Interviewer: The target is a high potential iron-sulfur protein family domain-containing protein from Oceanospirillales: MQSRRDFLKKTAIGASLIPLATVSLADDKVVSVDEPMAKNFGYILNAADAKGEEKYQAGQKCENCVLYVEGNKGCNLFQGRQVNPEGWCRAWALKPGTTL

The starting nanobody, numbered sequentially, is: QVQLVESGGGLVQAGGSLRLSCAASGSIDGFHLSGWYRQAPGKERELVAAILLDGWTNYADSVKGRFTISRDNAKNTVYLQMNSLKPEDTAVYYCNFIKVIVGGGGYTTYTYWGKGTPVTVSS

Modelled complex:
């Protein structure tokens, strides 16, 4: 059985690149920025890259979003699948009881 | 505790219209996102439309200009107006609510799905 360490290499990287540099097996527990729902909500891996987004304000990121699940990096928008804590999307809203 | 009931599906000719309703059986206070998804036989469930807490709407590219999502908070209901229907719109349509409840010094996020309403568009 092949090791599934390749899981991390398939997440966002393989979808955006010219192929063949790395062969990865799919792991659908991690949200890809290239999947339709992620594109629709403008999900990106690094919130600092959201500066062109009208809804974005400095300090917003998945880790402080109300939809973020502590402990496993999940996101309720994506059915509990893993997002990058430093990422961002248009569905972002601040966790209640916190500040930016 | 919140239950979602979809209605308004059915059989319609291509070019026709349907209006789907998703009525919540309890309060939708604190919902963050409401939306419609669809699943055709043998395919994965896909987003159709969503409306965020602040009123911002998102649509799948395949339905932009034909479908409109809206909500009526007084009736705890979210609607999908589907115009200019095409055979490729044939699917079971599911509504979805993501609700946030704040209390006790914290918060909890709940995801609710309806049972689905079938839509068939014939040519």
């Amino acid at each position: 059985m092949q090791s599934r360490r390749d899981f991390l290499k398939k997440t966002a990287i393989g979808a955006s690149l010219i192929p063949l540099a790395t062969v990865s097996l799919a792991d659908d527990k991690v949200v890809s920025v290239d999947e339709p729902m992620a594109k629709n909500f403008g999900y990106i891996l690094n919130a600092a890259d959201a500066k062109g987004e009208e809804k974005y304000q400095a300090g917003q990121k998945c880790e402080n979003c109300v939809l973020y699940v502590e402990g496993n990096k999940g996101c309720n928008l994506f059915q509990g699948r893993q997002v990058n804590p430093e990422g961002w999307c248009r569905a972002w809203a601040l966790k209640p009881g916190t500040t930016l | 505790q919140v239950q979602l009931v979809e209605s308004g599906g059915g059989l319609v000719q291509a070019g026709g219209s349907l209006r789907l309703s998703c009525a919540a059986s309890g309060s939708i206070d604190g919902f963050h996102l409401s939306g419609w998804y669809r699943q055709a036989p043998g395919k994965e469930r896909e987003l159709v439309a969503a409306i965020l807490l602040d009123g911002w709407t998102n649509y799948a590219d395949s339905v932009k200009g034909r479908f409109t999502i809206s909500r009526d908070n007084a009736k705890n209901t979210v609607y999908l107006q589907m115009n200019s229907l095409k055979p490729e719109d044939t699917a079971v349509y599911y509504c979805n609510f993501i609700k946030v409840i704040v209390g006790g010094g914290g918060y909890t996020t709940y995801t609710y799905w309806g049972k689905g309403t079938p839509v068939t568009v014939s040519s």

Designer: Every structure and outcome here is a computed prediction, not a laboratory measurement.

Interviewer: Might p.Asp54Thr with p.Thr109Asn be expected to weaken binding?

Designer: Yes, poorer binding is expected. In the parent sequence, Asp54 in CDR2 forms a salt bridge with target Lys55, and Thr109 in CDR3 rests against target Asn76. The variant has no reliable pose, and either mutation could be responsible.

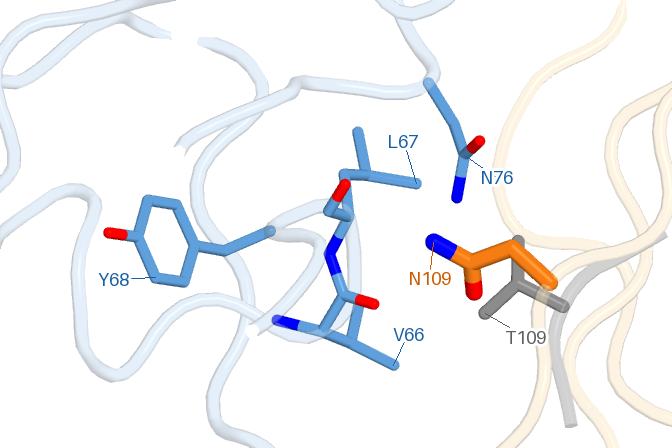
Position 109 with p.Thr109Asn near target Val66, Leu67 and Asn76, with the old side chain gray, the new one orange and target residues blue. These views use one predicted model apiece and draw its polar contacts as dashes; a bond that most other predictions lack is treated as absent in the text.

Interviewer: Do p.Trp56Tyr and p.Thr109Tyr improve affinity?

Designer: No, predicted affinity is steady. Tyr56 in CDR2 keeps target Lys55 and adds Arg90. Tyr109 reaches beyond target Asn76 to Leu67, Val69 and Val66, hydrogen-bonding to the Val66 backbone, while binder Tyr107 trades its Val66 packing for a bond to the target's Pro96 backbone. Neither mutation is kept.

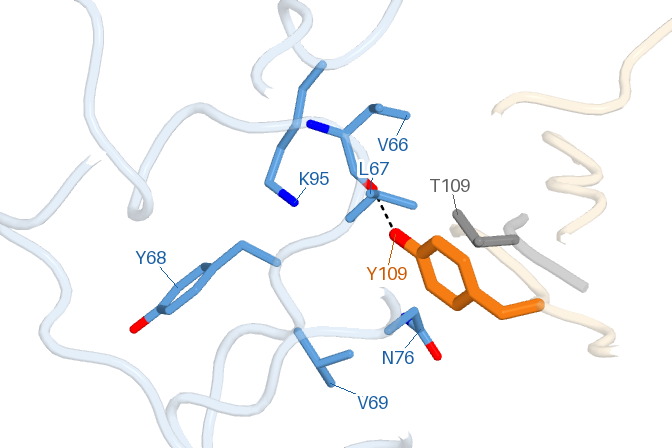
p.Thr109Tyr beside target Val66, Leu67, Val69 and Asn76.

Interviewer: Is the binder improved by p.Thr111Asn?

Designer: It appears not; predicted binding is unchanged. Either side chain at this CDR3 position only grazes target Asn76.

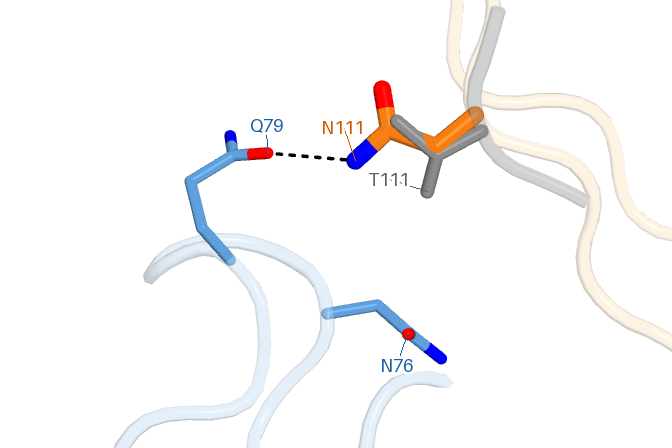
p.Thr111Asn near target Asn76 and Gln79.

Interviewer: Does p.Leu52Tyr outperform the parent sequence?

Designer: No, it is modelled as on par. Leu52 in CDR2 lies against target Ala91. Tyrosine adds target Lys55 and Arg90, including a hydrogen bond to the Arg90 backbone, but broader contact brings no benefit.

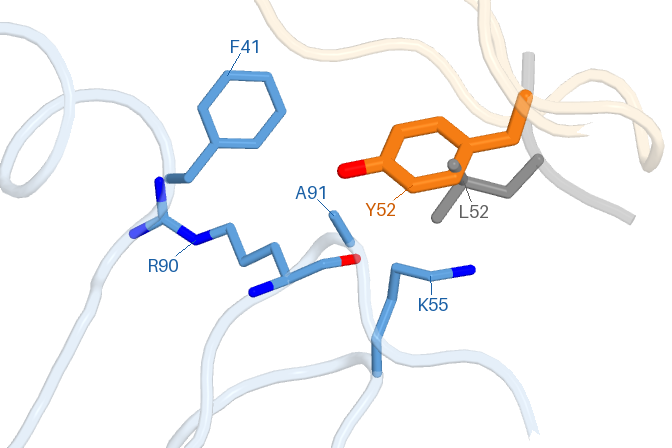
p.Leu52Tyr among target Lys55, Arg90 and Ala91.

Interviewer: Might p.Leu33Arg bind more poorly?

Designer: Yes, that is the prediction. Leu33 in CDR1 packs against target Phe41, and the variant cannot be placed confidently. A long, charged side chain probably suits this hydrophobic spot badly.

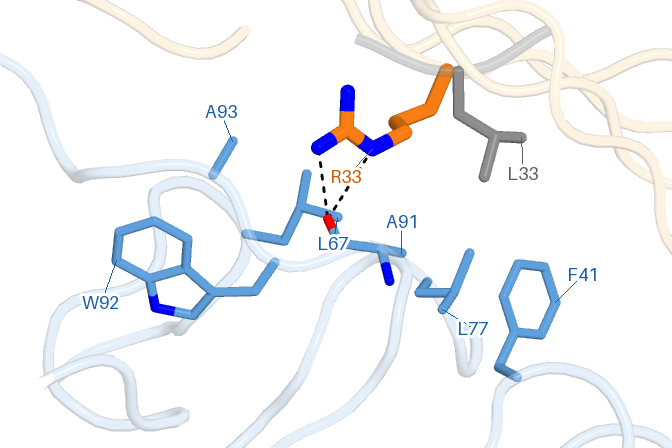
p.Leu33Arg near target Phe41, Leu67 and Leu77.

Interviewer: Tell me whether p.Thr109Ile improves affinity.

Designer: No, computed affinity holds level. Isoleucine keeps target Asn76 and adds Leu67, and binder Tyr107 gains a hydrogen bond to the target's Val66 backbone. The parent sequence still stands.

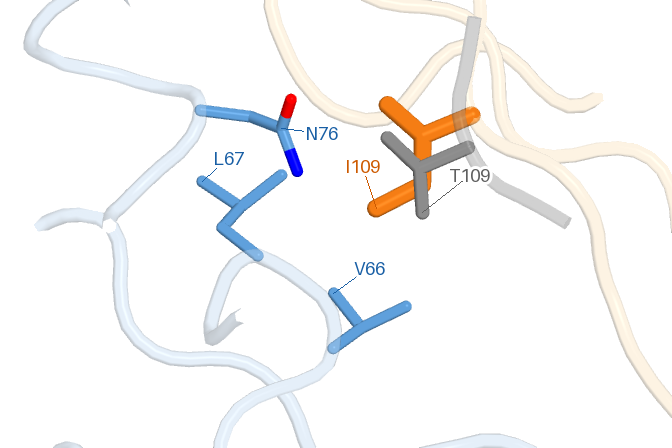
p.Thr109Ile beside target Val66, Leu67 and Asn76.

Interviewer: Is the binder improved by p.Asp54Leu with p.Val100Gln?

Designer: It appears not; predicted binding is far worse, with no dependable pose. Leucine cannot form the salt bridge to target Lys55, and glutamine puts a polar group where CDR3's Val100 meets target Val66. Either could hurt.

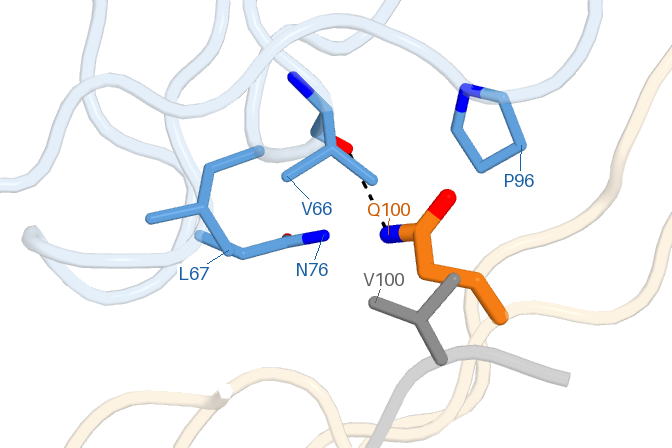
p.Val100Gln near target Val66, Leu67 and Pro96.

Interviewer: Is it correct that p.Leu52Val with p.Thr109Ile outperforms the parent sequence?

Designer: No, it is predicted to underperform, and its placement is uncertain. Since Ile109 alone is neutral, suspicion falls on Val52, which may be too short to reach target Ala91 as leucine and tyrosine do.

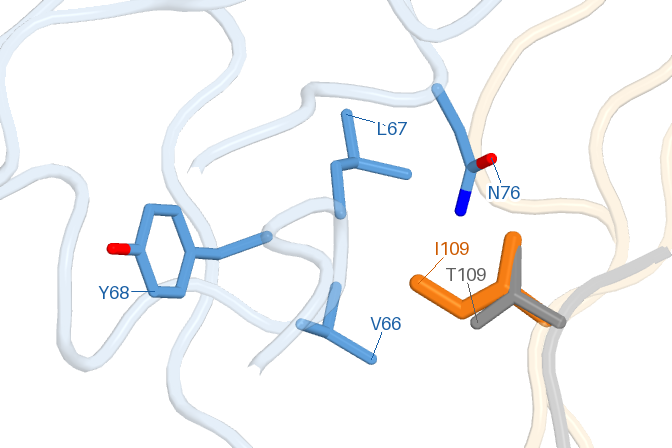
p.Thr109Ile near target Val66, Leu67, Tyr68 and Asn76.

Interviewer: Might p.Asp54Thr with p.Val102Ala weaken binding?

Designer: Yes, weaker binding is expected, again without a trustworthy pose. The charge facing target Lys55 goes, and the CDR3 side chain against target Pro96 shrinks. Every variant lacking Asp54 fares worse, but each carries a second mutation, so the blame is unsettled.

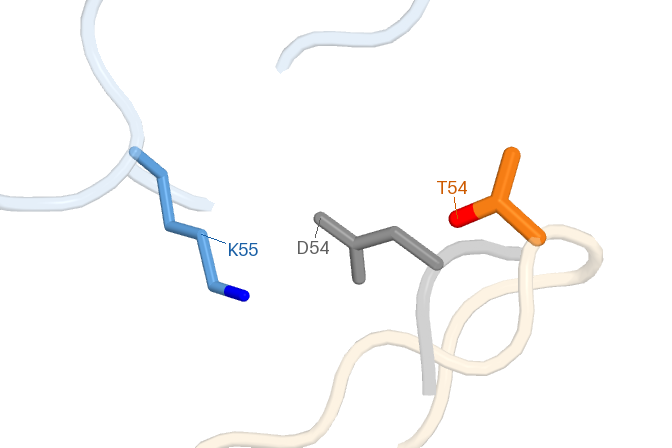
p.Asp54Thr beside target Lys55.

Interviewer: Does p.Trp56Lys raise affinity?

Designer: No, predicted affinity drops, and no convincing pose emerges. Trp56 lies against target Lys55, as tyrosine also can. Lysine removes the aromatic face and may bring like charges together.

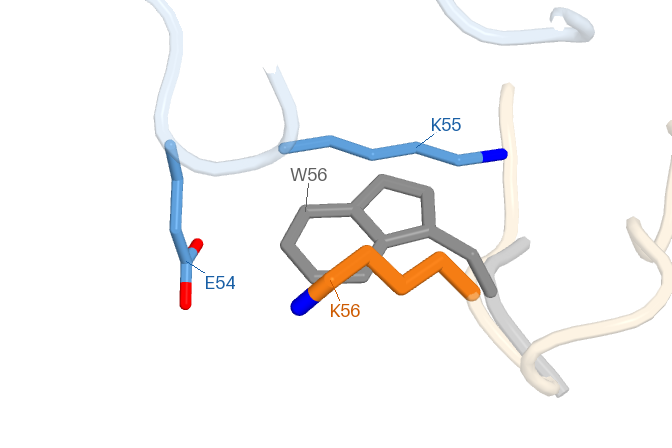
p.Trp56Lys near target Glu54 and Lys55.

Interviewer: Is the binder improved by p.Thr109Val?

Designer: It appears so; predicted binding is far better, and this becomes the parent sequence. Valine packs against target Asn76 just as threonine does, while binder Trp56 leaves target Lys55, so the contacts hardly explain the gain. Swapping a hydroxyl for a methyl may spare the cost of burying a polar group. Size presumably matters too, since the larger isoleucine gives no gain.

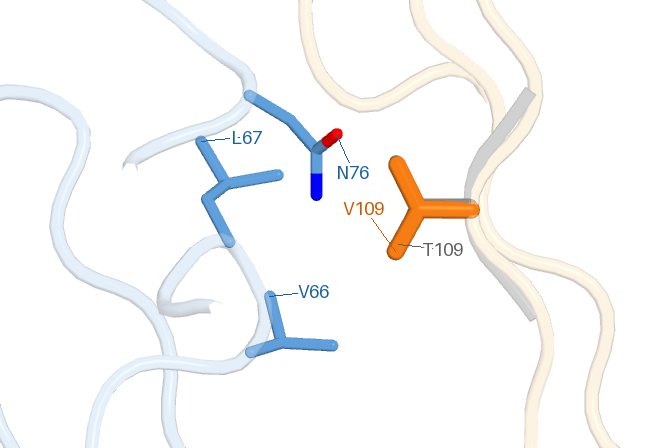
p.Thr109Val beside target Val66, Leu67 and Asn76.

Interviewer: Do p.Asn58Met and p.Ile98Phe together outperform this parent sequence?

Designer: No, they are predicted to underperform. Position 58 in CDR2 exchanges target Asn40 for Phe41, while binder Trp56 moves from Phe41 to Lys55. In CDR3, Phe98 presses on target Leu67, Asn76 and Leu77, which isoleucine only brushes. The extra bulk may unsettle the fit, though this round cannot separate the mutations.

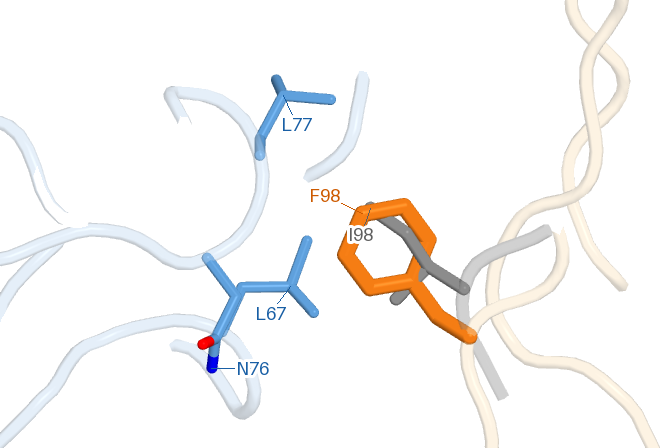
p.Ile98Phe against target Leu67, Asn76 and Leu77.

Interviewer: Might p.Thr111Asn bind more poorly on the Val109 background?

Designer: No, binding should be similar. Thr111 has no stable contact here, whereas Asn111 and the binder's framework Trp113 both hydrogen-bond to target Gln79. That is not enough to change the parent sequence.

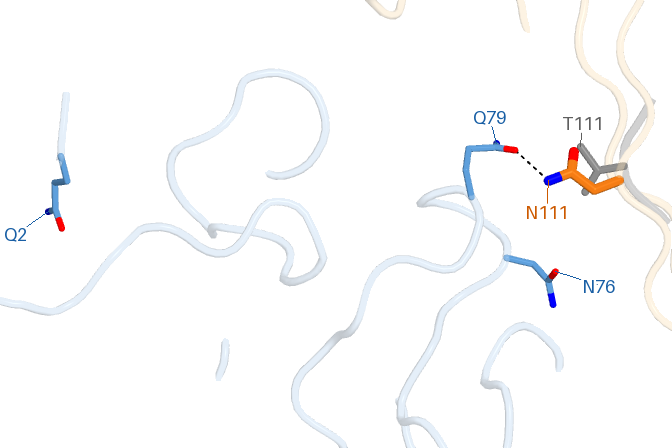
p.Thr111Asn near target Asn76 and Gln79.

Interviewer: Tell me whether p.Ile101Thr improves affinity.

Designer: No, modelled affinity is steady. Neither side chain at this CDR3 position consistently engages the target, and isoleucine stays.

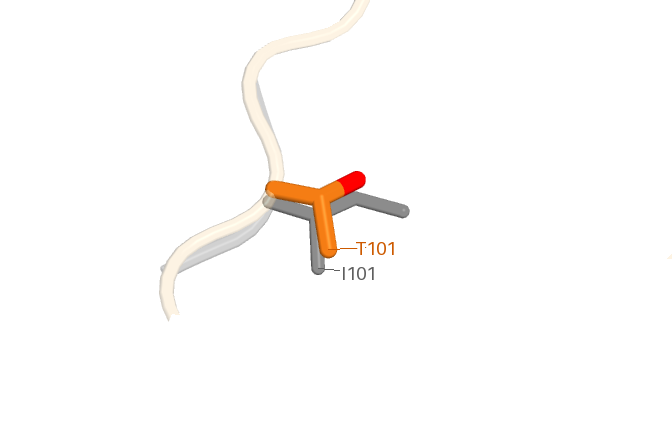
p.Ile101Thr, with no target residue close enough to draw.

Interviewer: Is the binder improved by p.His32Lys with p.Ile98Met?

Designer: It appears not; predicted binding worsens greatly. His32 in CDR1 packs against target Leu67 and hydrogen-bonds to the Ala91 backbone, and lysine does neither. Met98 meets target Asn76 and Leu77, but the pose shifts, with binder Leu33 and Trp56 losing target Phe41 as Asn58 gains it. Losing histidine's anchoring is a plausible cause, though methionine may contribute.

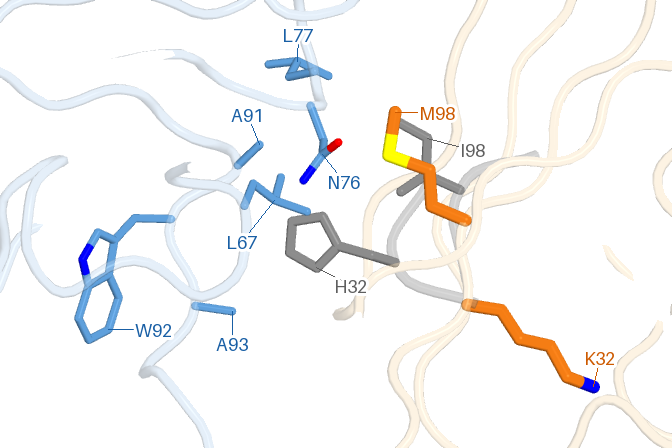
p.His32Lys and p.Ile98Met near target Leu67, Asn76, Leu77 and Ala91.

Interviewer: Does p.Ile98Leu alone outperform the parent sequence?

Designer: No, it is computed to bind worse. Leucine packs against target Leu67, and binder Trp56 again swaps target Phe41 for Lys55. Every replacement at 98 accompanies loss of that Phe41 contact, suggesting that isoleucine's shape helps seat the binder despite its light touch.

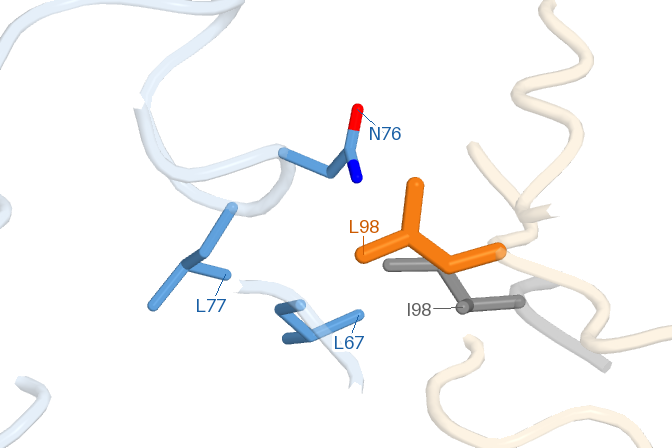
p.Ile98Leu beside target Leu67, Asn76 and Leu77.

Interviewer: Might p.Gly30Asn weaken binding?

Designer: No, binding should be similar. This CDR1 position makes no lasting target contact with either residue, and glycine stays.

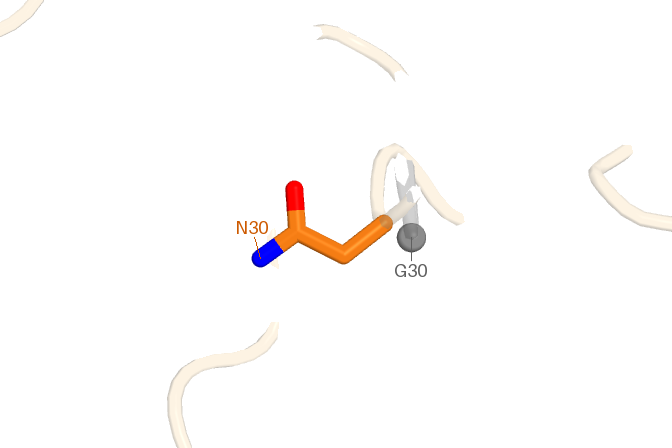
p.Gly30Asn, with no target residue close enough to draw.

Interviewer: Do p.Asn58Thr and p.Thr111Asn improve affinity?

Designer: Yes, predicted affinity improves, and both are kept. Where Asn58 merely rests on target Asn40, Thr58 hydrogen-bonds to its side chain and backbone and also packs against Phe41. The backbone of binder Tyr59 bonds to Asn40 too, and binder Asn111 and Trp113 again engage target Gln79. Since Asn111 alone is neutral, Thr58 probably drives the gain, though the two may cooperate.

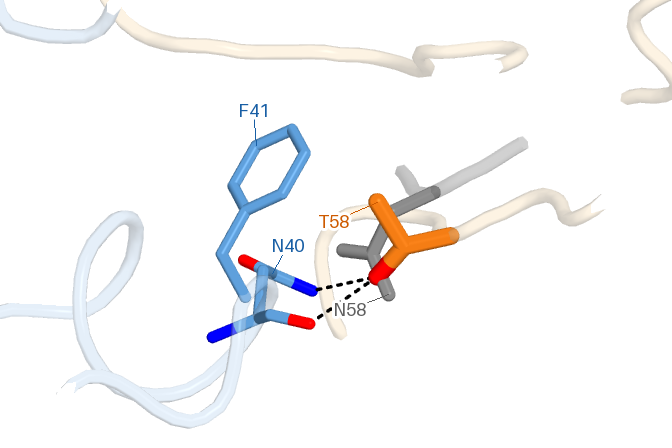
p.Asn58Thr against target Asn40 and Phe41.

Interviewer: Which design comes out best overall?

Designer: The one carrying p.Asn58Thr, p.Thr109Val and p.Thr111Asn, with a confidently modelled interface and far better predicted binding than the start: QVQLVESGGGLVQAGGSLRLSCAASGSIDGFHLSGWYRQAPGKERELVAAILLDGWTTYADSVKGRFTISRDNAKNTVYLQMNSLKPEDTAVYYCNFIKVIVGGGGYTVYNYWGKGTPVTVSS

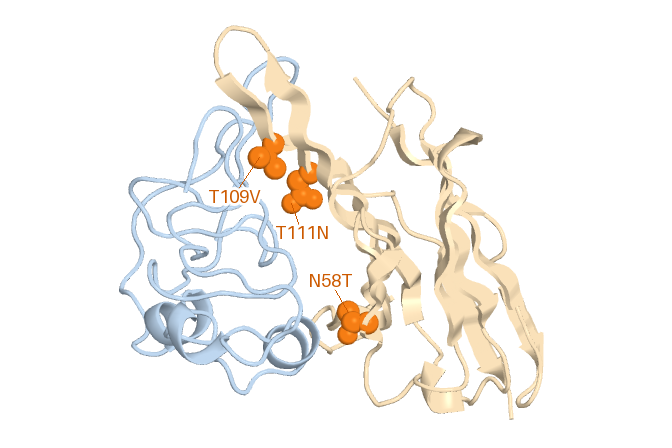
The whole final complex, with the target pale blue, the binder pale orange and the side chains that differ from the start as orange spheres.

Interviewer: What does this target want from a binder?

Designer: The predictions favor hydrophobic cover for the target's helical Met37 and Phe41, supplied by binder Leu33, Tyr37, Leu47, Ala50 and an aromatic residue at 56. Beside them, Thr58 offers target Asn40 a small hydrogen-bonding partner.

On the target's loops, they favor compact, nonpolar Val109 against Asn76, with binder Val100, Val102 and Tyr107 covering the Val66, Lys95 and Pro96 patch. Keep binder His32 against target Leu67 and Ala91, isoleucine at 98, and at least leucine's reach at 52. An acid at 54 also looks worth keeping, pairing with target Lys55 at the start and Arg90 in the final design.

Avoid positive charges at binder positions 33 and 56, and probably 32. Extra contact alone is a poor guide, since larger side chains at 52 and 109 touch more of the target without any predicted gain.